# Side-chain choices in a minibinder against YddM

How can a small protein grip an extended stretch of backbone while also covering a helical surface that mixes greasy and charged groups? That was the problem posed by this site on YddM, a putative HTH-type transcriptional regulator from Gammaproteobacteria. All structures and outcomes here, however plausible, were computed rather than measured.

Target sequence: MTMHNPPHPGEFIRVVYLEPFNISARVVAKNLDVSASTFNRVISGKSGISPEMALRLSKALGRSPESWLTMQDHYNLWQAKQNTNLDNVHHMEFVST

Starting 91-residue binder: SKYEVILLGYDEEFFDLIVKITNKETGKSEEVKFFSPKMYEYIRKYDKVNRDLKAGKITKEEAKKLKEEIVQEMFEDLKDIIIEELKEKLN

A model of the two together, with the target as the first chain:
């Protein structure tokens, strides 16, 4: 089953958790126990969601840590599919001799 | 329309519509986990139902009904967008 246009995690955080409640990125960073710079890099897409960040996001905002990691992976894979030429990538056969 | 789309489900963990799109002329079809930024308003409504349930403002049965209504409304609102964005996969 293919994935179509998965959300950027930073966009998802802004639109689902910040904007509806008028919560600043600074407030979220404080509740995550990270610098505003660290959090802003995540929501802008300059940094991915590390396992440690996924644990922090899960506790502060909800969802499972695995859900946060998978959202990042889905987005990254979608971007890679748009920009990666696989024409010269070949299937290997693994046979016993 | 040359294309048919049906709702197969909704992935609550990732807020994906699970759909099957079919080219009626060729019979080619594909199952897709679909997302669009237009879904955010429905995701917010869905999250509110979960908050109301946790707060004891609604019952489990009321929450289930509201969630099903939100997903169905979302699908109907996005049906044409789903076709437009997915149709090239089936040409």
């Amino acid at each position: 089953m293919t994935m179509h246009n998965p959300p950027h995690p930073g966009e998802f955080i802004r639109v689902v958790y910040l904007e509806p409640f008028n919560i600043s990125a600074r407030v979220v960073a404080k509740n995550l126990d990270v610098s505003a710079s660290t959090f802003n890099r995540v929501i802008s897409g300059k940094s991915g969601i590390s396992p440690e960040m996924a644990l922090r996001l899960s506790k502060a905002l909800g969802r499972s840590p695995e859900s946060w990691l998978t959202m990042q992976d889905h987005y990254n894979l979608w971007q890679a599919k748009q920009n990666t030429n696989l024409d010269n990538v070949h299937h290997m056969e693994f046979v016993s001799t | 329309s040359k294309y048919e789309v049906i709702l197969l489900g909704y992935d609550e963990e990732f807020f994906d519509l699970i759909v099957k799109i079919t080219n009626k002329e060729t019979g080619k079809s594909e199952e897709v986990k679909f997302f669009s930024p237009k879904m955010y308003e429905y995701i917010r409504k869905y999250d509110k139902v979960n908050r109301d349930l946790k707060a004891g403002k609604i019952t489990k049965e009321e929450a289930k009904k509201l969630k099903e209504e939100i997903v169905q409304e979302m699908f109907e609102d996005l049906k044409d967008i789903i076709i437009e964005e997915l149709k090239e996969k089936l040409n």

The binder's third strand paired with target Thr2 through His4. Its first helix lay against the target surface from Glu11 to Phe21, and a binder loop reached target Arg63, Ser64, Ser67 and Thr70. Every substitution below was in the binder, and each design was built from, and compared with, the best design so far.

## F15S

Binder Phe15, in the second strand, rested against target Phe12 and Arg63. With serine there, predicted affinity was higher, and F15S was carried forward. Ser15 still touched Phe12 and now hydrogen-bonded to Arg63, as did the backbone of binder Glu12. A small hydroxyl-bearing residue probably suited the arginine better than a bulky ring.

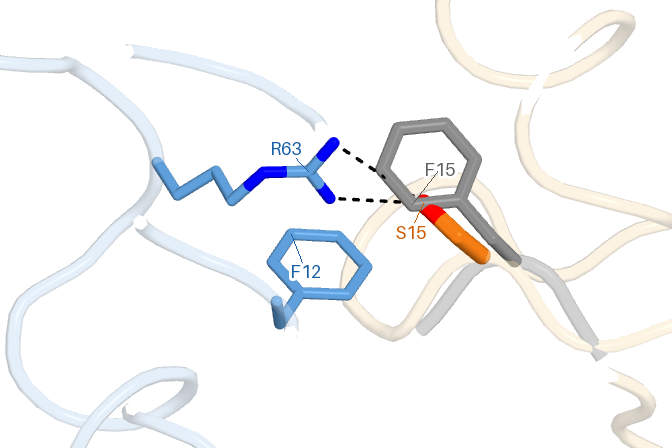
F15S beside target Phe12 and Arg63, with the old side chain in gray, the new one in orange and target residues in blue. Only one of the repeated predictions is pictured each time, with dashes for its possible hydrogen bonds; the description keeps to bonds found in a majority of the models.

## K33L

Leucine replaced binder Lys33, a third-strand residue that touched target Met1 and Met3 and paired its backbone with Thr2 and His4. Predicted affinity hardly moved, so lysine stayed. Leu33 met both methionines but lost the Thr2 bond; removing the charge brought no evident benefit.

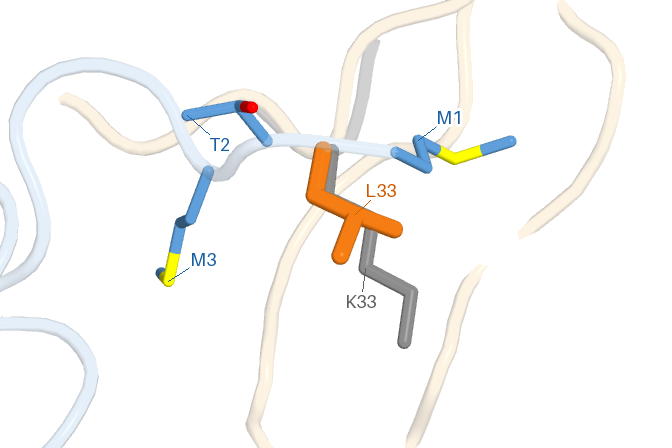
K33L with target Met1, Thr2 and Met3.

## F35W/Y40F

Binder Phe35, in a loop, bonded to the backbone of target His4 and lay over Asn5, Pro6 and Pro7. Binder Tyr40, in the first helix, hydrogen-bonded to target Glu11 and covered Phe12, Val15 and Val16. Changing them to tryptophan and phenylalanine was disfavored by the calculation, and neither was kept. Trp35 preserved its contacts, whereas Phe40 could not bond to Glu11. The missing hydroxyl was a plausible cause, although the substitutions were not tested separately.

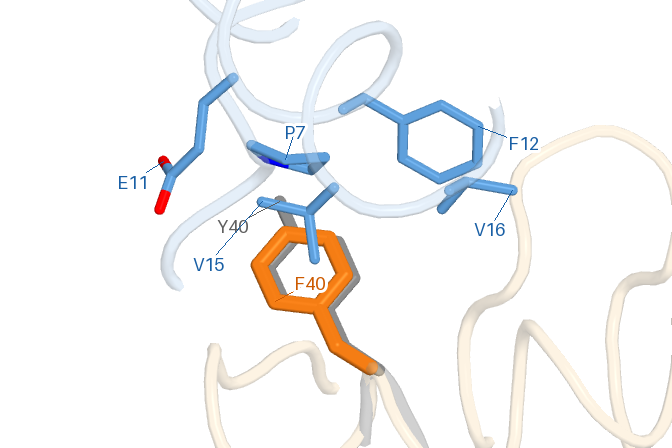
Y40F among target Pro7, Glu11, Phe12, Val15 and Val16.

## K33H/E85Q

Histidine replaced binder Lys33 beside target Met1 and Met3, while glutamine replaced binder Glu85, a second-helix residue hydrogen-bonded to target His4. The calculation was indifferent, and the pair was set aside. His33 maintained its strand pairing and Gln85 kept the His4 bond, although binder Ile18 and Glu31 lost touch with target Met1. Position 85 therefore seemed not to require a charge.

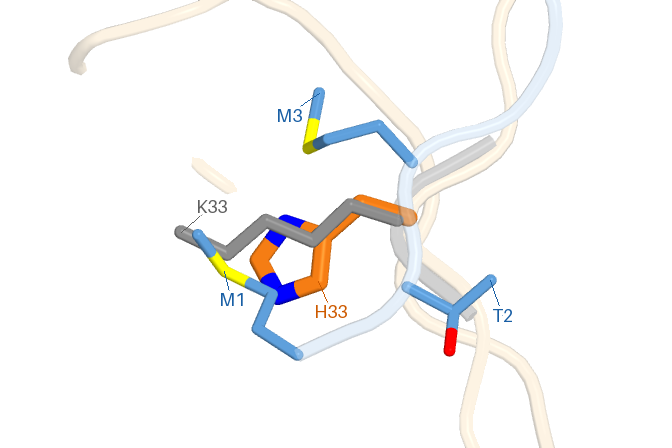
K33H alongside target Met1, Thr2 and Met3.

## F35V

Binder Phe35, which covered target Asn5 through Pro7, was shortened to valine. Predicted affinity was much lower, and phenylalanine remained. Val35 reached the prolines but lost the backbone bond to target His4, and binder Tyr40 lost contact with target Phe12 and Val16. The ring may have helped seat both the backbone and the nearby helix.

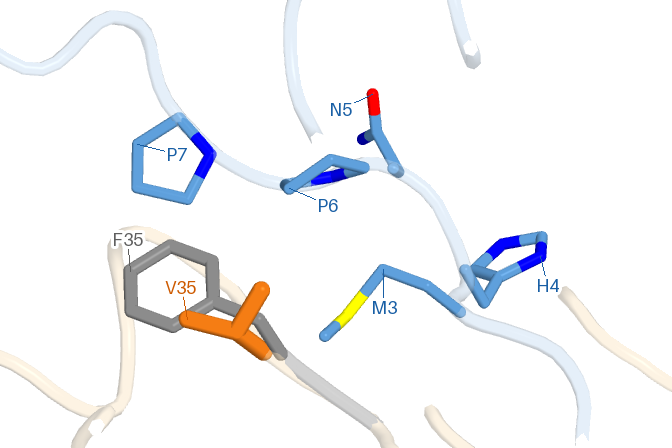
F35V against the target stretch from Met3 to Pro7.

## F14R

Arginine took the place of binder Phe14, a loop residue then touching target Ser67, Thr70 and His74. This was expected neither to help nor to hurt, and was not adopted. Arg14 hydrogen-bonded to Thr70 and still touched His74, apparently trading nonpolar contact for polar contact of similar value.

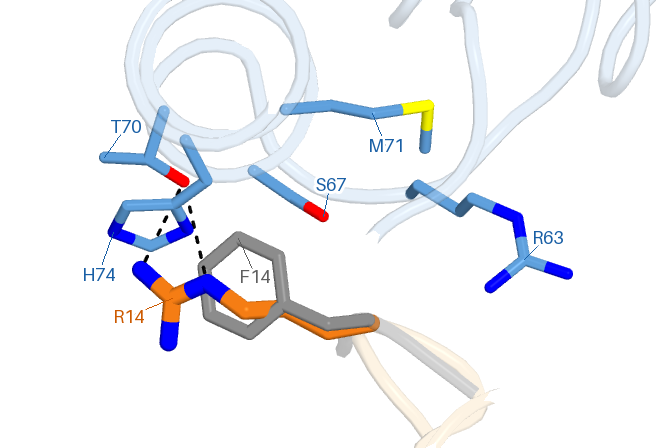
F14R near target Arg63, Ser67, Thr70, Met71 and His74.

## D16I/K33M

Binder Asp16, in the second strand, only grazed target Met3, while binder Lys33 touched both Met1 and Met3. They became isoleucine and methionine. The calculation favored the pair, which entered the best design so far. Ile16 settled against Met3, and Met33 contacted target Met1, Thr2 and Met3 with its backbone bonds intact. A greasier setting for the target methionines probably mattered, but neither substitution could be credited alone.

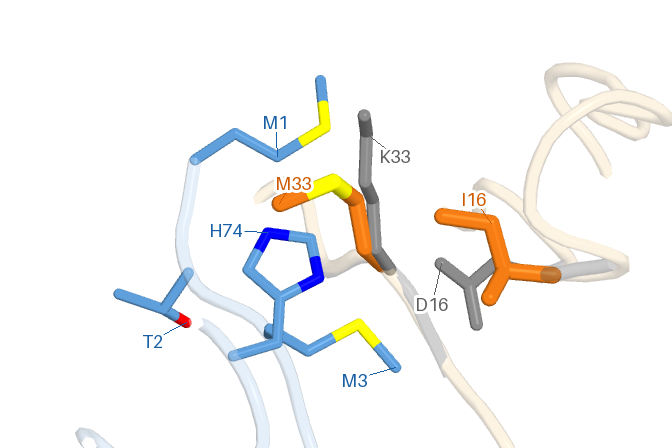
D16I/K33M with target Met1, Thr2, Met3 and His74.

## E13R

Binder Glu13, in the loop, hydrogen-bonded to target Ser64 and Ser67 and used its backbone to engage Arg63. Reversing its charge with arginine left predicted affinity about the same, so glutamate stayed. Arg13 retained only the backbone bond. The serine bonds may have been worth little, as is common where water competes for polar groups.

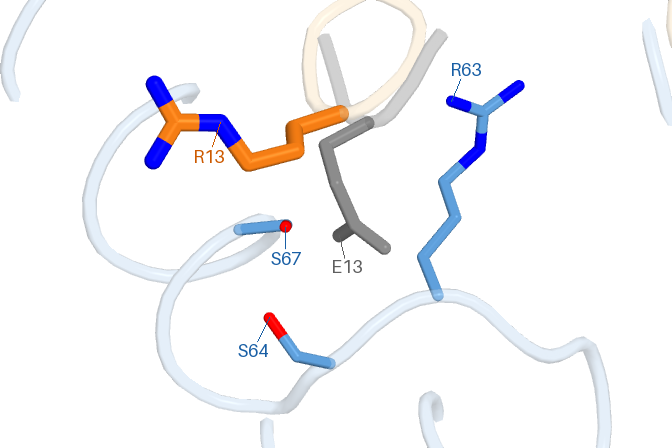
E13R facing target Arg63, Ser64 and Ser67.

## S15F

Binder Ser15, touching target Phe12 and bonded to Arg63, was returned to phenylalanine. The reversal was expected to hurt and was dropped. Phe15 contacted both target residues, but the hydrogen bonds to Arg63 from binder positions 12 and 15 disappeared. This supported the inference that the arginine preferred polar partners here.

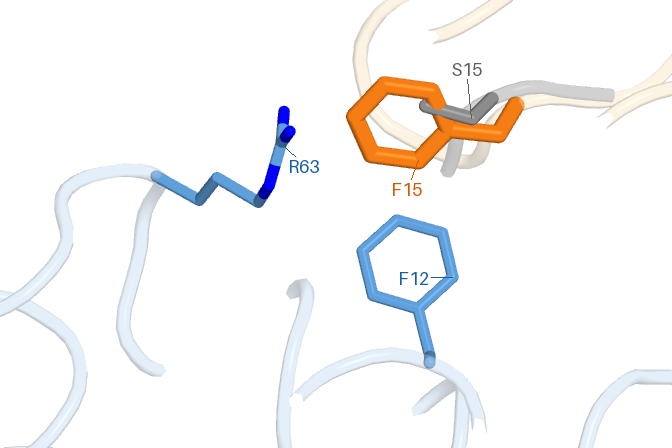
S15F next to target Phe12 and Arg63.

## Y40A

Alanine replaced binder Tyr40, whose side chain bonded to target Glu11 and spread across Phe12, Val15 and Val16. The calculation strongly disfavored this design, and tyrosine was retained. Ala40 touched only the valines. A methyl group could supply neither the hydrogen bond nor the broad cover of a ring, which likely explained the penalty.

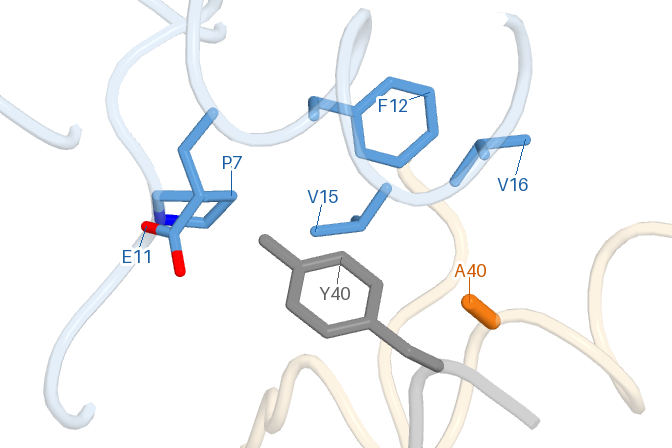
Y40A with target Pro7, Glu11, Phe12, Val15 and Val16.

## E85W

Binder Glu85, which leaned on target His4 and hydrogen-bonded to it, became tryptophan. Predicted affinity fell sharply, and the substitution was discarded. Trp85 touched target His4 and Asn5 without forming that bond. Added bulk apparently could not replace a well-placed hydrogen-bond acceptor.

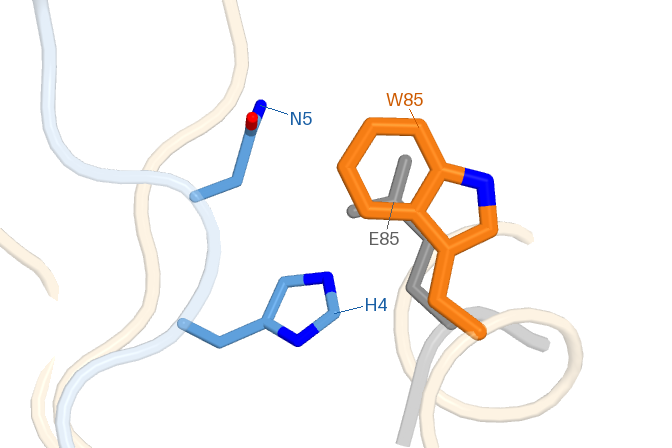
E85W beside target His4 and Asn5.

## I43V

In the first helix, binder Ile43 sat against target Phe12 and Val16. Trimming it to valine made little difference to predicted affinity, and isoleucine stayed. Val43 lost Phe12 but held Val16, suggesting that a slightly smaller nonpolar group was sufficient.

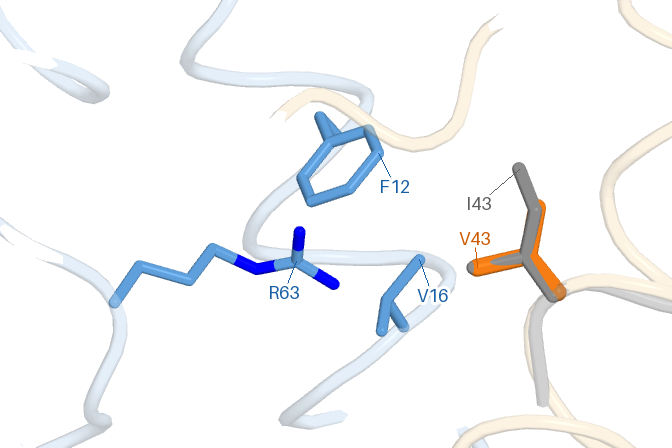
I43V near target Phe12, Val16 and Arg63.

## I18Y/I43N

Tyrosine replaced binder Ile18, a second-strand neighbor of target Met1, and asparagine replaced binder Ile43 over target Phe12 and Val16. Together they were expected to hurt considerably and were not kept. Tyr18 still met Met1, but Asn43 left Val16 and scarcely reached Phe12. A polar amide probably suited that greasy patch poorly, though the tyrosine might also have contributed.

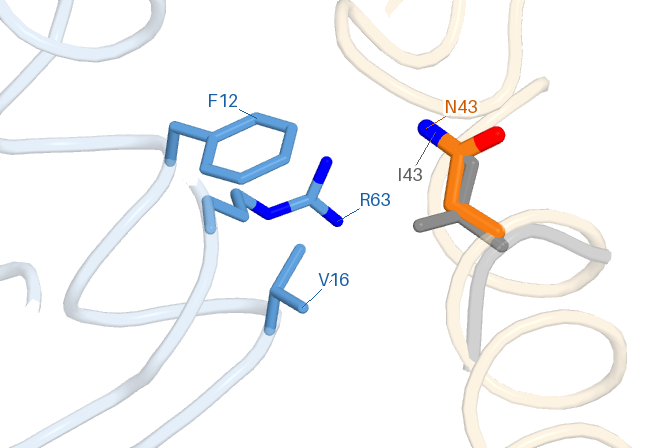
I43N with target Phe12, Val16 and Arg63.

## F35L/S36Y

Binder Phe35, lying over the target prolines, became leucine, and its loop neighbor Ser36, which just brushed target Asn5, became tyrosine. Predicted affinity was far lower, so both were dropped. Leu35 touched target Met3, Pro7 and Phe12 but lost the His4 backbone bond, while Tyr36 added no firm contact. The resemblance to F35V suggested a need for an aromatic ring at position 35, without excluding a cost from S36Y.

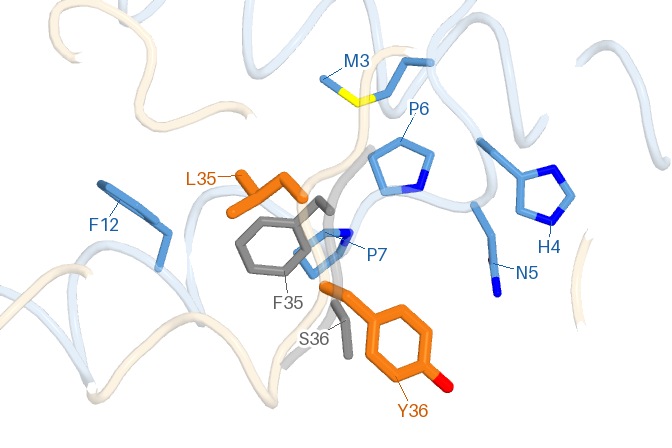
F35L/S36Y along target Met3 through Pro7, with Phe12.

## Y40H

Histidine was placed at binder position 40, where tyrosine spanned target Glu11, Phe12, Val15 and Val16. This was heavily disfavored by the calculation, leaving tyrosine in place. His40 contacted only Val15. Aromatic character alone seemed insufficient, perhaps because this ring was too short for the glutamate and too polar for its neighbors.

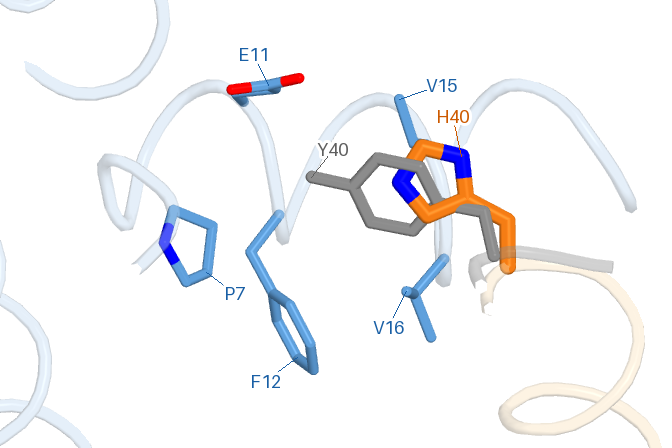
Y40H amid target Pro7, Glu11, Phe12, Val15 and Val16.

## E85T

Binder Glu85, a hydrogen-bonding partner of target His4, was exchanged for threonine. Predicted affinity was lower, and glutamate remained. Thr85 touched the histidine without bonding to it, probably for lack of reach. Across the glutamine, tryptophan and threonine designs, the outcome tracked whether that bond survived.

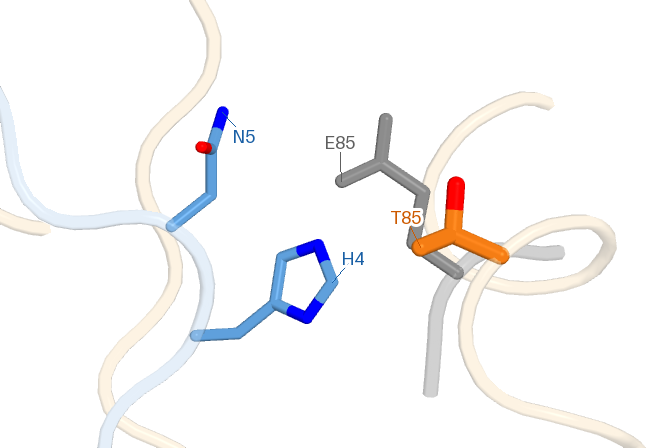
E85T facing target His4 and Asn5.

## E13G/E30L

Glycine replaced binder Glu13, which engaged target Arg63, Ser64 and Ser67, and leucine replaced binder Glu30, a third-strand residue by then in marginal contact with target Thr2. The calculation showed no clear preference, and neither was carried forward. Gly13 bonded through its backbone to Arg63 and Ser67, while Leu30 made no lasting target contact. As with E13R, the backbone at position 13 seemed to matter more than the side chain.

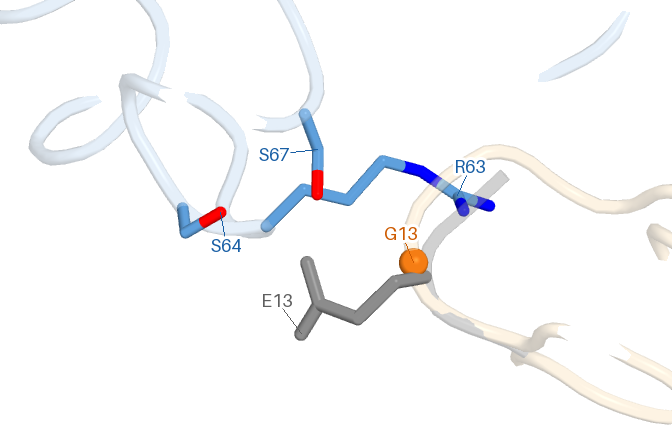
E13G beside target Arg63, Ser64 and Ser67.

## E12R/E31V

Binder Glu12, whose loop backbone bonded to target Arg63, became arginine, and binder Glu31, on the third strand against target Met1, became valine. The pair was disfavored by the calculation and set aside. Both contacts persisted, and Val31 gained a backbone bond to target Thr2, while binder Ile18 lost Met1. These contacts did not clearly explain the result, though repulsion between binder Arg12 and target Arg63 was one possibility.

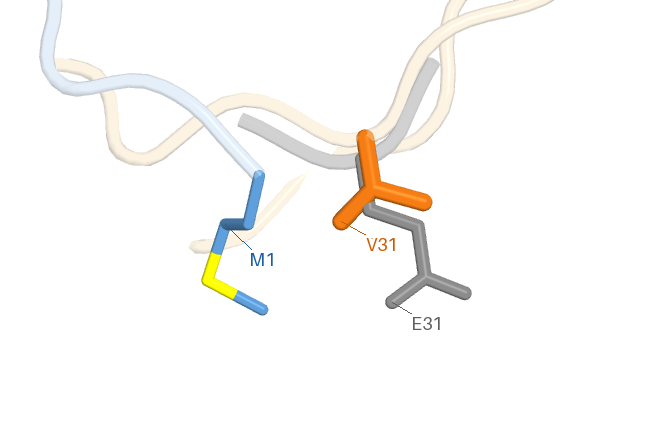
E31V next to target Met1.

## F14L

Leucine replaced binder Phe14, which at this stage rested on target Ser67 and Thr70. The substitution was expected to help and was kept. Leu14 preserved both contacts and also reached target Met71. Its branched, nonpolar side chain may have fitted that helical surface better than either a flat ring or a charged arginine.

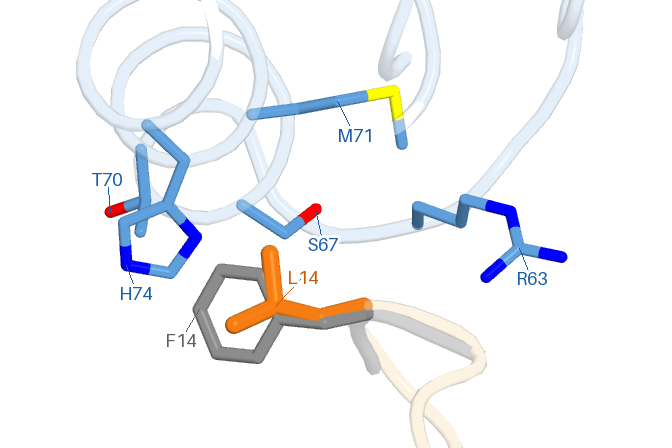
F14L among target Arg63, Ser67, Thr70, Met71 and His74.

## F14L/S15/I16/M33 together

The best design overall carried F14L/F15S/D16I/K33M, and its predicted affinity was far higher than that of the start. Its interface was modelled with confidence and also included a salt bridge from binder Asp47 to target Arg63.

Final binder: SKYEVILLGYDEELSILIVKITNKETGKSEEVMFFSPKMYEYIRKYDKVNRDLKAGKITKEEAKKLKEEIVQEMFEDLKDIIIEELKEKLN

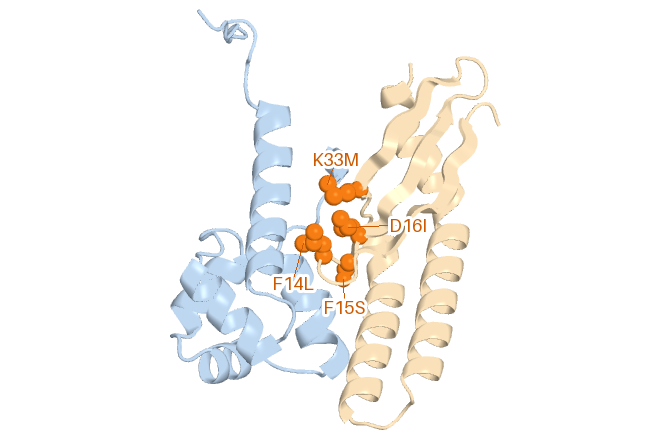
The whole final complex, with the target in pale blue, the binder in pale orange and side chains that differ from the start as orange spheres.

## What this target wanted from a binder

Along the target's N-terminal strand, the predictions favored backbone pairing through binder positions 33 and 35, with the nonpolar combination of Ile16 and Met33 around target Met3. They favored phenylalanine at position 35 over the target prolines, and a side chain at position 85 able to hydrogen-bond to target His4, such as glutamate or probably glutamine.

On the target helices, the calculation preferred binder Tyr40, which combined nonpolar cover with a bond to target Glu11, supported by isoleucine or valine at position 43. It also favored a small polar serine at position 15 beside target Arg63 and leucine at position 14 against target Met71. Binder position 13 tolerated very different side chains.

The predictions argued against smaller aliphatic residues at binder position 35, alanine or histidine at 40, phenylalanine at 15, and losing the hydrogen bond at 85. Less certainly, because those substitutions came with others, they also argued against a polar residue at position 43 and against removing the hydroxyl of Tyr40.